Target, an HNH endonuclease from Synechococcales (possibly a single domain): MDTSPPAWLPETAARTYPGWVQRKAVTLCKRDQKRGGSSNVQEYRIAIHNAVVASGGLDHWTGEQLDWHLIGTYDNREAEAGSGAHKKLYALLPTIDHHSNLPEPNFVICAWRTNDAKHDMTPEELVEFCRRVIAHAEAKTASVADCG

Starting design, an 88-residue minibinder: MSELERAVQEITDYILNYRESPEAAARRAELKALAKRVIGAYRRDPAMQADPASQLLYEALVNNYRHLAILDSDYDDENNDLAFDVDE

Predicted structure:
């Protein structure tokens, strides 16, 4: 099965891509097996690659262009030294998200920020949550403007 | 087939077909020891280090070692790219 880097990856990301896919496959496969998953690392590698190709490099939920130059560079020891500013630099790091909450190799690609914000919400729950946030924020801004 | 090629192939096959079992930890310990020995031999051999094909196999072997270490750990930070260096 061919898991060659997609042509749209920047050159530095393309060099890192095979190792990145394999590393994510190993990590996700191990995690899912603890939850009763029955698939092996090879199946995870293929599923991750297919999700990356399908994404076209964009966040599955927001359509934002992901920062592919960041793959292979995150070091949580440096993140622990920073008081949260480091994570903001990586907000658009491509991450691998289960399409369902089942321990199986079925994925979409999204930004780290999106993955954290979505948590375990369904797509419908996420959209409704966002509508409520926007509506309330706009109501507050309108009130402040009226008070002048 | 060179010892480097055999080590890369054997460990890659194990990783790709990974399923946890009572015997898996002992097998991974054997494969990690194999990887360290072959990495050490490469690092002592300037002729191999000058050979581009051997350089690619060495990189694959280092990555294979890191993957075995991930499988042995309770560490679960999926976004951390730089853990489990051979020399640590």
């Amino acid at each position: 099965m061919d898991t060659s880097p997609p042509a749209w990856l920047p050159e530095t990301a393309a060099r890192t891509y095979p190792g990145w896919v394999q590393r994510k496959a190993v990590t996700l496969c191990k995690r899912d097996q603890k939850r009763g998953g029955s698939s092996n690392v090879q199946e995870y590698r293929i599923a991750i690659h297919n999700a990356v190709v399908a994404s076209g490099g964009l966040d599955h939920w927001t359509g934002e262009q992901l920062d592919w130059h960041l793959i292979g560079t995150y070091d949580n020891r440096e993140a622990e030294a920073g008081s949260g500013a480091h994570k903001k630099l990586y907000a658009l790091l491509p991450t691998i998200d289960h399409h369902s909450n089942l321990p199986e190799p079925n994925f979409v690609i999204c930004a780290w920020r999106t993955n954290d914000a979505k948590h375990d919400m369904t797509p419908e729950e996420l959209v409704e949550f966002c509508r409520r946030v926007i509506a309330h924020a706009e109501a507050k801004t309108a009130s402040v403007a009226d008070c002048g | 087939m060179s010892e480097l090629e055999r080590a890369v192939q054997e460990i890659t096959d194990y990783i790709l077909n990974y399923r946890e079992s009572p015997e898996a930890a002992a097998r991974r310990a054997e494969l990690k020891a194999l990887a360290k020995r072959v990495i050490g031999a490469y690092r002592r051999d300037p002729a191999m280090q000058a050979d581009p094909a051997s350089q690619l196999l060495y990189e694959a072997l280092v990555n294979n070692y890191r993957h075995l270490a991930i499988l042995d750990s309770d560490y679960d930070d999926e976004n951390n790219d730089l853990a489990f260096d051979v020399d640590e």

The site comprised a basic helical face of the target (Arg23, Lys24, Lys30 and Arg31, around Val26), a patch at Val41 and Gln42, and a loop from Gly72 to Asp75. Binder helix 1 met the patch, helix 4 lay against Val26, and an acidic tail reached across the basic residues to the loop. The structures and binding effects described here are plausible, but all were computed and none was measured.

Step 1 introduced I15V+N17D into binder helix 1, where Ile15 grazed target Gln22, Val26 and Val41, and Asn17 grazed target Asn40 and Gln42. Predicted binding was essentially unchanged, and the starting design remained the running best. Both new side chains stayed peripheral, which probably explained the tolerance.

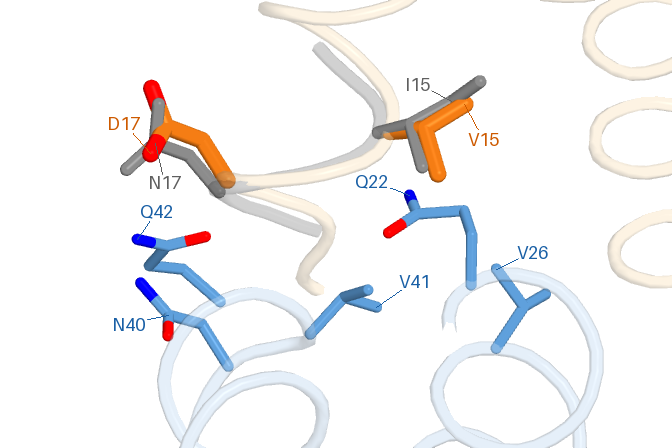
I15V+N17D near target Gln22, Val26, Asn40, Val41 and Gln42, with old side chains gray, new ones orange and target residues blue. Throughout, dashed lines are the polar contacts of just the one model drawn; the discussion ignores those that don't recur across predictions.

Step 2, D76M+E78P, replaced two tail acids that each formed a salt bridge with target Arg31. Predicted binding was stronger, and this became the running best. Met76 lay against target Thr27, Lys30 and Arg31, while Pro78 preserved a backbone hydrogen bond to target Lys24. Methionine may have suited the aliphatic stems of the basic residues, and proline may have stiffened the tail, but their contributions were not separated.

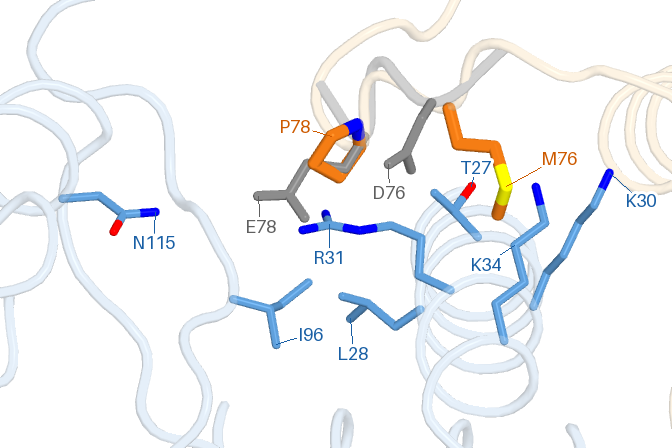
D76M+E78P with target Thr27, Leu28, Lys30 and Arg31.

In step 3, M76Y+D77Y altered that methionine and Asp77, which rested on target Asn76. The predicted effect was negative, and the pair was dropped. Binder Tyr76 reached target Thr27 and Arg31 but not Lys30, and Tyr77 found no lasting partner. Rigid rings perhaps fitted this surface less well.

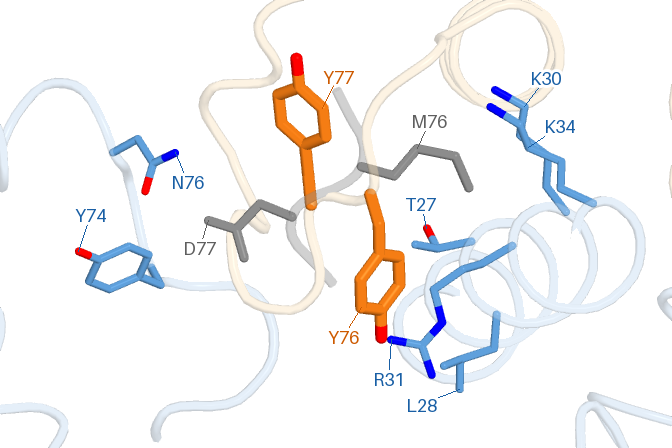
M76Y+D77Y with target Thr27, Lys30, Arg31 and Asn76.

Step 4 made E20D+E59S. The backbone of Glu20 had hydrogen-bonded to target Gln33, and Glu59 had paired with target Arg15. The variant was predicted to bind more weakly and was discarded. Asp20 kept the backbone bond whereas Ser59 had no stable contact, making the lost salt bridge the likelier cause.

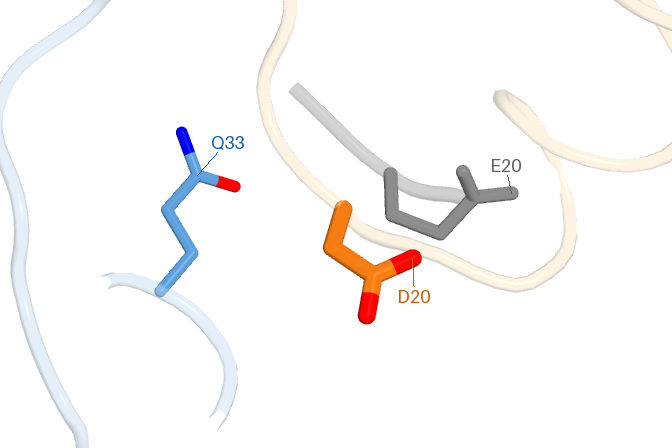
E20D beside target Gln33.

Step 5 was L16V+N80S. Leu16 had touched target Gln42 and Arg45 and formed main-chain hydrogen bonds with Val41 and Gln42; Asn80 had bonded to the backbone of target Asn76. Weaker predicted binding left the running best unchanged. Val16 retained only target Gln42, Ser80 no longer bonded to the Asn76 backbone, and binder Glu88 lost its salt bridge with target Arg77. Shorter reach at either position could have been responsible.

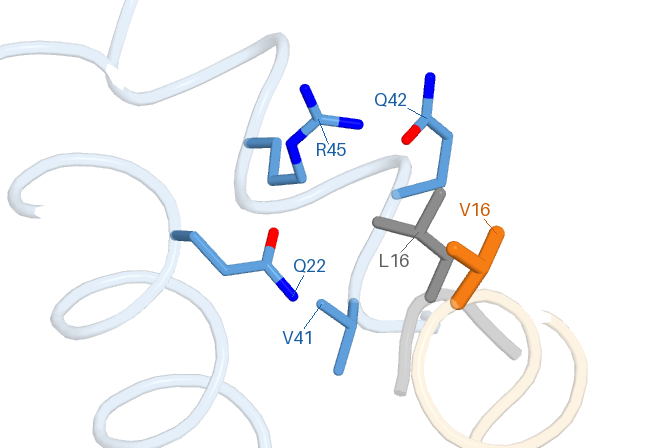
L16V with target Gln22, Val41, Gln42 and Arg45.

Step 6 combined I70Q+D81T. Ile70 had covered target Arg23, Val26 and Thr27, while Asp81 had formed salt bridges with target Arg23 and Lys24 and hydrogen bonds to the backbone of Gly72, Thr73 and Tyr74. The predicted effect was negative, so neither was kept. Gln70 made hydrogen bonds to the target helix but packed less, and Thr81 held the loop without either salt bridge. Losing both charge and nonpolar contact probably outweighed the new bonds.

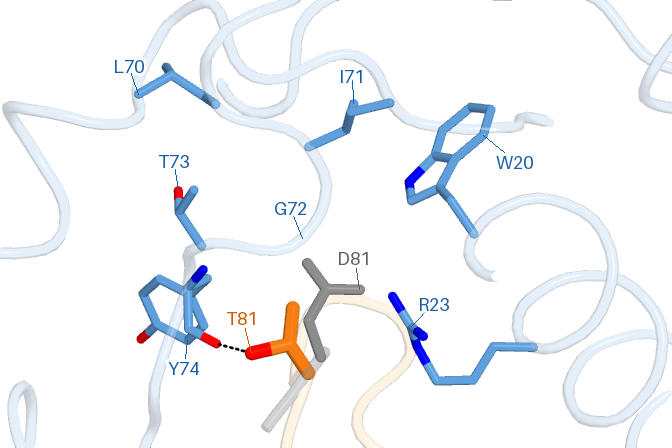
D81T with target Arg23, Gly72, Thr73 and Tyr74.

In step 7, I15V+D72Q replaced Ile15, now resting on target Gln22, and Asp72, which only brushed target Lys30. Predicted binding weakened, and the pair was set aside. Both new residues made marginal contact, and binder Asp81 lost its bond to target Thr73. The earlier tolerance of I15V pointed tentatively to D72Q, although the local contacts offered little explanation.

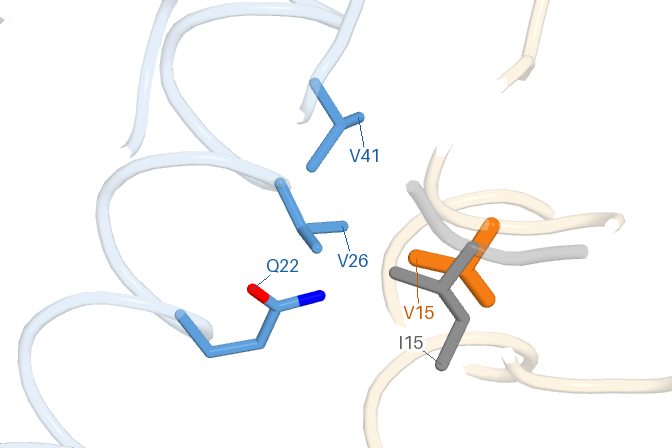
I15V with target Gln22, Val26 and Val41.

Step 8, Y75F+D81F, changed Tyr75, in slight contact with target Asn76, and Asp81, which linked the target's basic helix and loop. This variant had weaker predicted binding and was not retained. Phe75 remained peripheral. Phe81 leaned on target Arg23 and made a backbone bond to Asn76, but the salt bridges and loop hydrogen bonds were gone, suggesting that a ring could not stand in for the carboxylate.

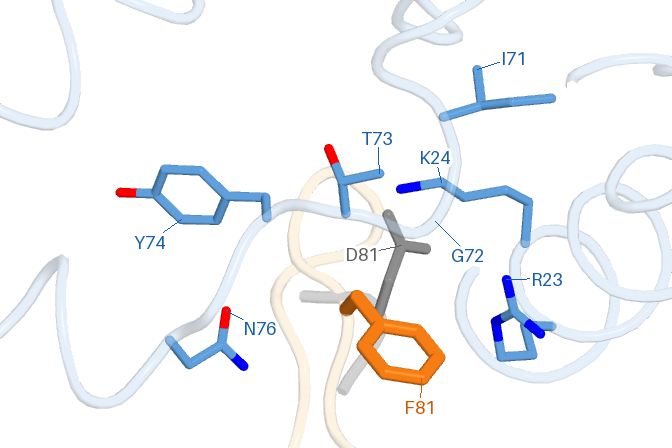
D81F with target Arg23, Lys24, Gly72, Tyr74 and Asn76.

Step 9 applied E59D+N80S to the binder's partners of target Arg15 and Asn76, respectively. The predicted effect was negative, and the running best stood. Asp59 kept the charge but lost the salt bridge, and Ser80 only skimmed the target. Both side chains may have been too short.

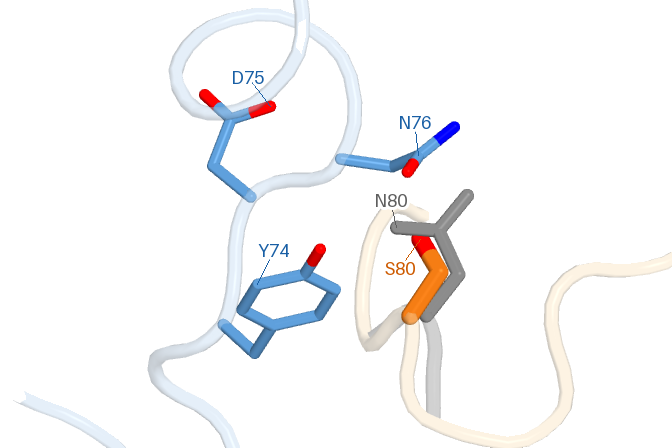
N80S with target Tyr74, Asp75 and Asn76.

Step 10 introduced I15L+N79D, where Ile15 had contacted target Gln22 and Asn79 had lain against target Tyr74 and Leu93. The predicted effect was positive, and both replacements were carried forward. Leu15 made only glancing contact. Asp79 stayed on target Tyr74 and added a backbone hydrogen bond to Lys24, while binder Pro78 settled onto target Thr27 and Leu28. A better-seated tail was a plausible reason, though neither replacement was tested alone.

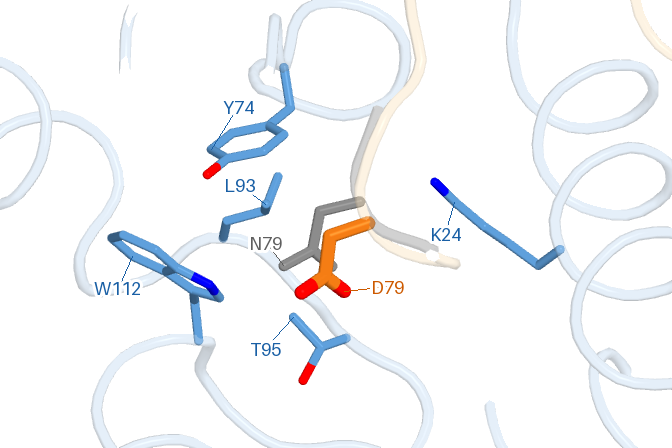
N79D with target Lys24, Tyr74, Leu93 and Trp112.

Step 11 was Y18W+H67S. Tyr18 had touched target Gln33 and Val41; His67 had lain across target Gln22, Arg23 and Val26, hydrogen-bonding to Arg23. Stronger predicted binding made this the running best. Trp18 packed against target Cys29, Lys30 and Gln33, Ser67 bonded to target Gln22, and binder Asn63 gained contact with target Gly19 and Arg23. The indole may have covered the helix better, while the smaller serine may have let helix 4 settle.

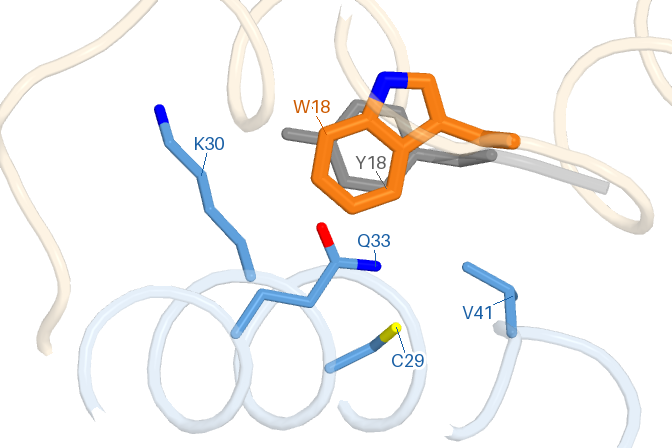
Y18W with target Cys29, Lys30, Gln33 and Val41.

In step 12, W18L+R66Q replaced that tryptophan and Arg66, which sat near the like charge of target Arg23. Predicted binding was weaker, and the pair was rejected. Gln66 rested on target Arg23, but Leu18 merely grazed target Asn40, and binder Arg19 lost its bond to target Ser38. Loss of the indole's packing apparently outweighed any relief of repulsion.

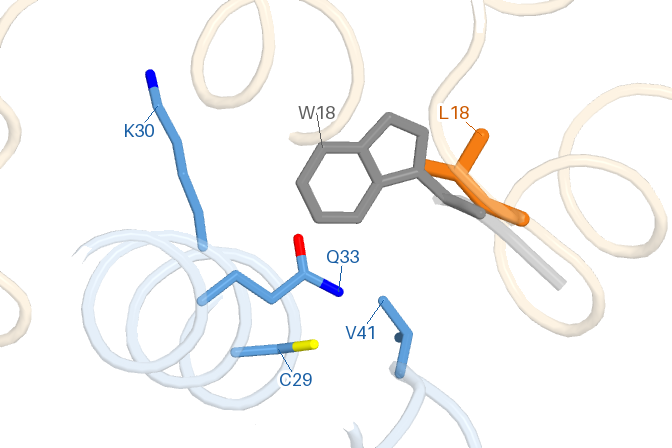
W18L with target Cys29, Lys30, Gln33 and Val41.

Step 13, S67N+N80D, changed the residues hydrogen-bonded to target Gln22 and the Asn76 backbone, respectively. The predicted effect was about neutral, and neither was adopted. Asp80 kept its bond and gained a salt bridge with target Arg23, but approached the like charge of target Asp75. Asn67 touched target Val26 instead of Gln22, and binder Asn63 lost its contacts. Gains and losses may have cancelled.

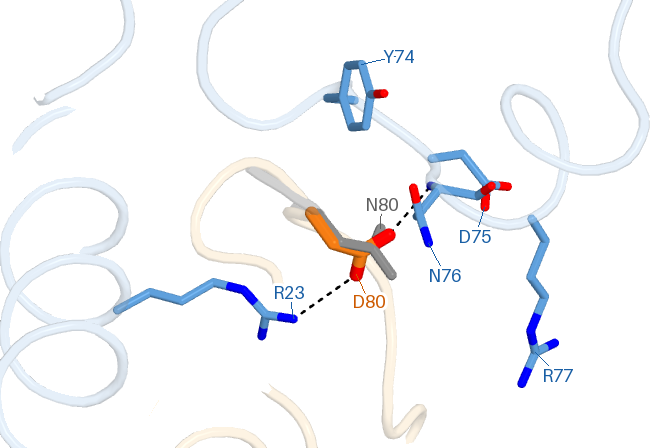
N80D with target Arg23, Asp75 and Asn76.

Step 14 made L16N+N63W. Leu16 had packed against target Gln42 and Arg45, and Asn63 had touched target Gly19 and hydrogen-bonded to Arg23. Predicted binding was far weaker, and the variant was discarded. Asn16 held only target Gln42, Trp63 held only target Gly19, and binder Ser67 lost its bond to target Gln22. Reduced packing at position 16 and a bulky ring unsettling helix 4 could both have contributed.

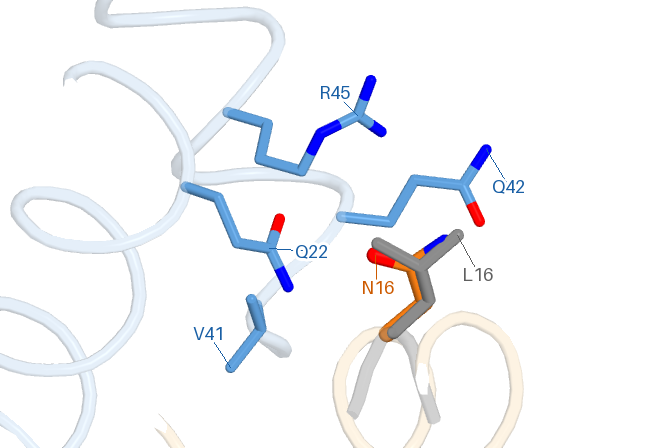
L16N with target Gln22, Val41, Gln42 and Arg45.

In step 15, E59K+L71R replaced Glu59, the partner of target Arg15, and Leu71, which sat on target Val26 and Lys30. The predicted effect was strongly negative, so the running best was retained. The binder shifted, neither new residue held a contact, and binder Leu16 and Arg19 lost hydrogen bonds. The basic target face probably repelled the added positive charges.

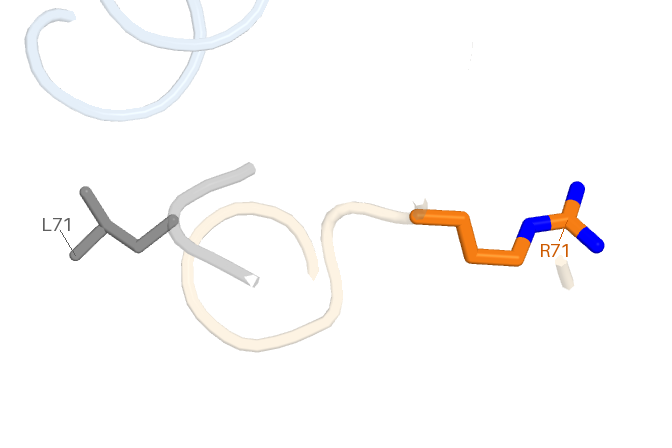
L71R with the old binder overlaid on the new pose and no target residue near enough to draw.

Step 16 combined D79E+L82V. Asp79 had contacted target Tyr74, and Leu82 had lain along target Thr73 to Asp75, with a main-chain bond to Tyr74. Predicted binding stayed about level, and the pair was not carried forward. Glu79 reached target Leu93, Thr95 and Trp112. Val82 kept the main-chain bond but packed only against target Asp75, and binder Asp81 lost some loop hydrogen bonds, perhaps offsetting the gain.

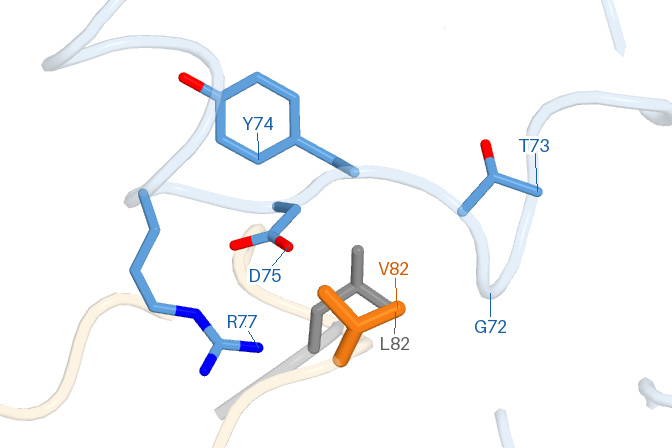
L82V with target Thr73, Tyr74 and Asp75.

Step 17, D72P+L82A, altered Asp72, at the fringe of target Lys30, and Leu82 on the target loop. Far weaker predicted binding ruled the pair out. The binder could not be placed reliably, so no new contacts could be assigned. Proline may have disrupted helix 4, and alanine would have offered the loop little surface.

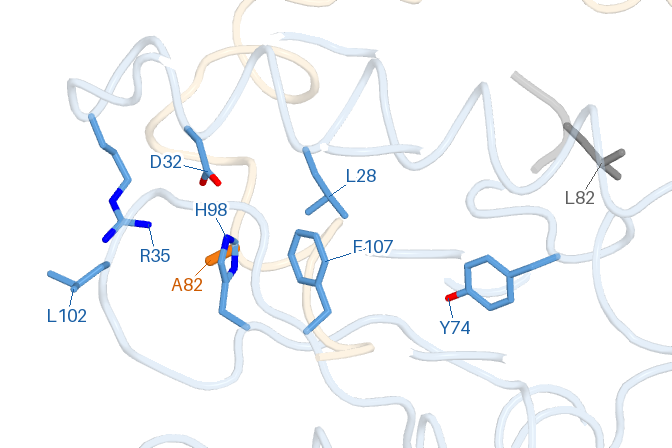
L82A overlaid on the earlier design's pose, with target residues including Leu28, Tyr74, His98 and Phe107.

Step 18 was L71Q+S73Y. Leu71 had packed against target Val26 and Lys30, and both it and Ser73 had bonded to Lys30 through their backbones. The predicted effect was negative, and neither replacement was kept. Those bonds survived, but Gln71 no longer packed against target Lys30 and Tyr73 added nothing, consistent with a preference for a nonpolar residue at binder position 71.

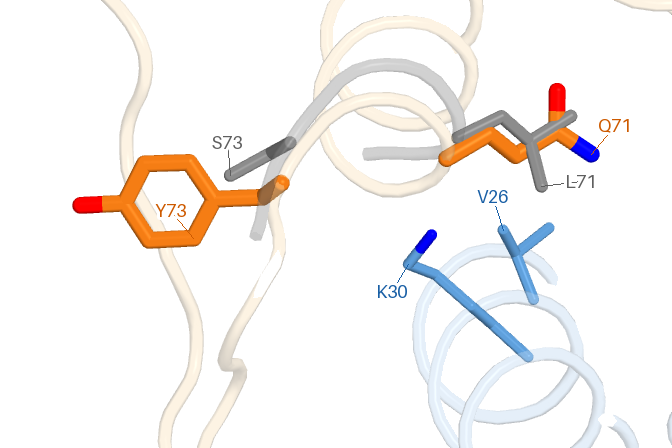
L71Q+S73Y with target Val26 and Lys30.

The best design overall came from step 11 and carried I15L+Y18W+H67S+D76M+E78P+N79D. Its interface was confidently modelled, and its predicted binding was far stronger than that of the starting design.

Final design: MSELERAVQEITDYLLNWRESPEAAARRAELKALAKRVIGAYRRDPAMQADPASQLLYEALVNNYRSLAILDSDYMDPDNDLAFDVDE

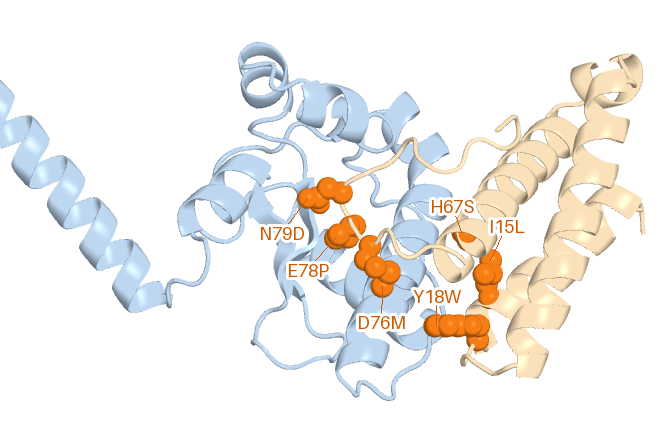
The final complex, with the target pale blue, the binder pale orange and side chains that differ from the start shown as orange spheres.

The predictions favored a binder that laid nonpolar side chains along the target's basic helix and placed acids within reach of its charges. Because replacements came in pairs, individual preferences remained inferences. Binder Trp18, Ile70, Leu71 and Met76 covered the target from Val26 to Gln33, with a large aromatic favored at 18 and aliphatic chains at the others. Binder Leu16 supplied the bulk to reach target Arg45, Glu59 had the length and charge for target Arg15, and the compact polar Asn63 and Ser67 bonded to target Arg23 and Gln22.

In the binder's tail, the predictions favored Pro78, an acid at 79, asparagine or aspartate at 80, leucine or valine at 82, and aspartate at 81 to tie target Arg23 and Lys24 to the loop backbone. They disfavored pairs that shortened binder residues 16, 18 or 59, put serine at 80, removed the charge at 81, or made 70 or 71 polar. The largest predicted losses accompanied positive charges at 59 and 71, tryptophan at 63 with asparagine at 16, and proline in helix 4 with alanine at 82.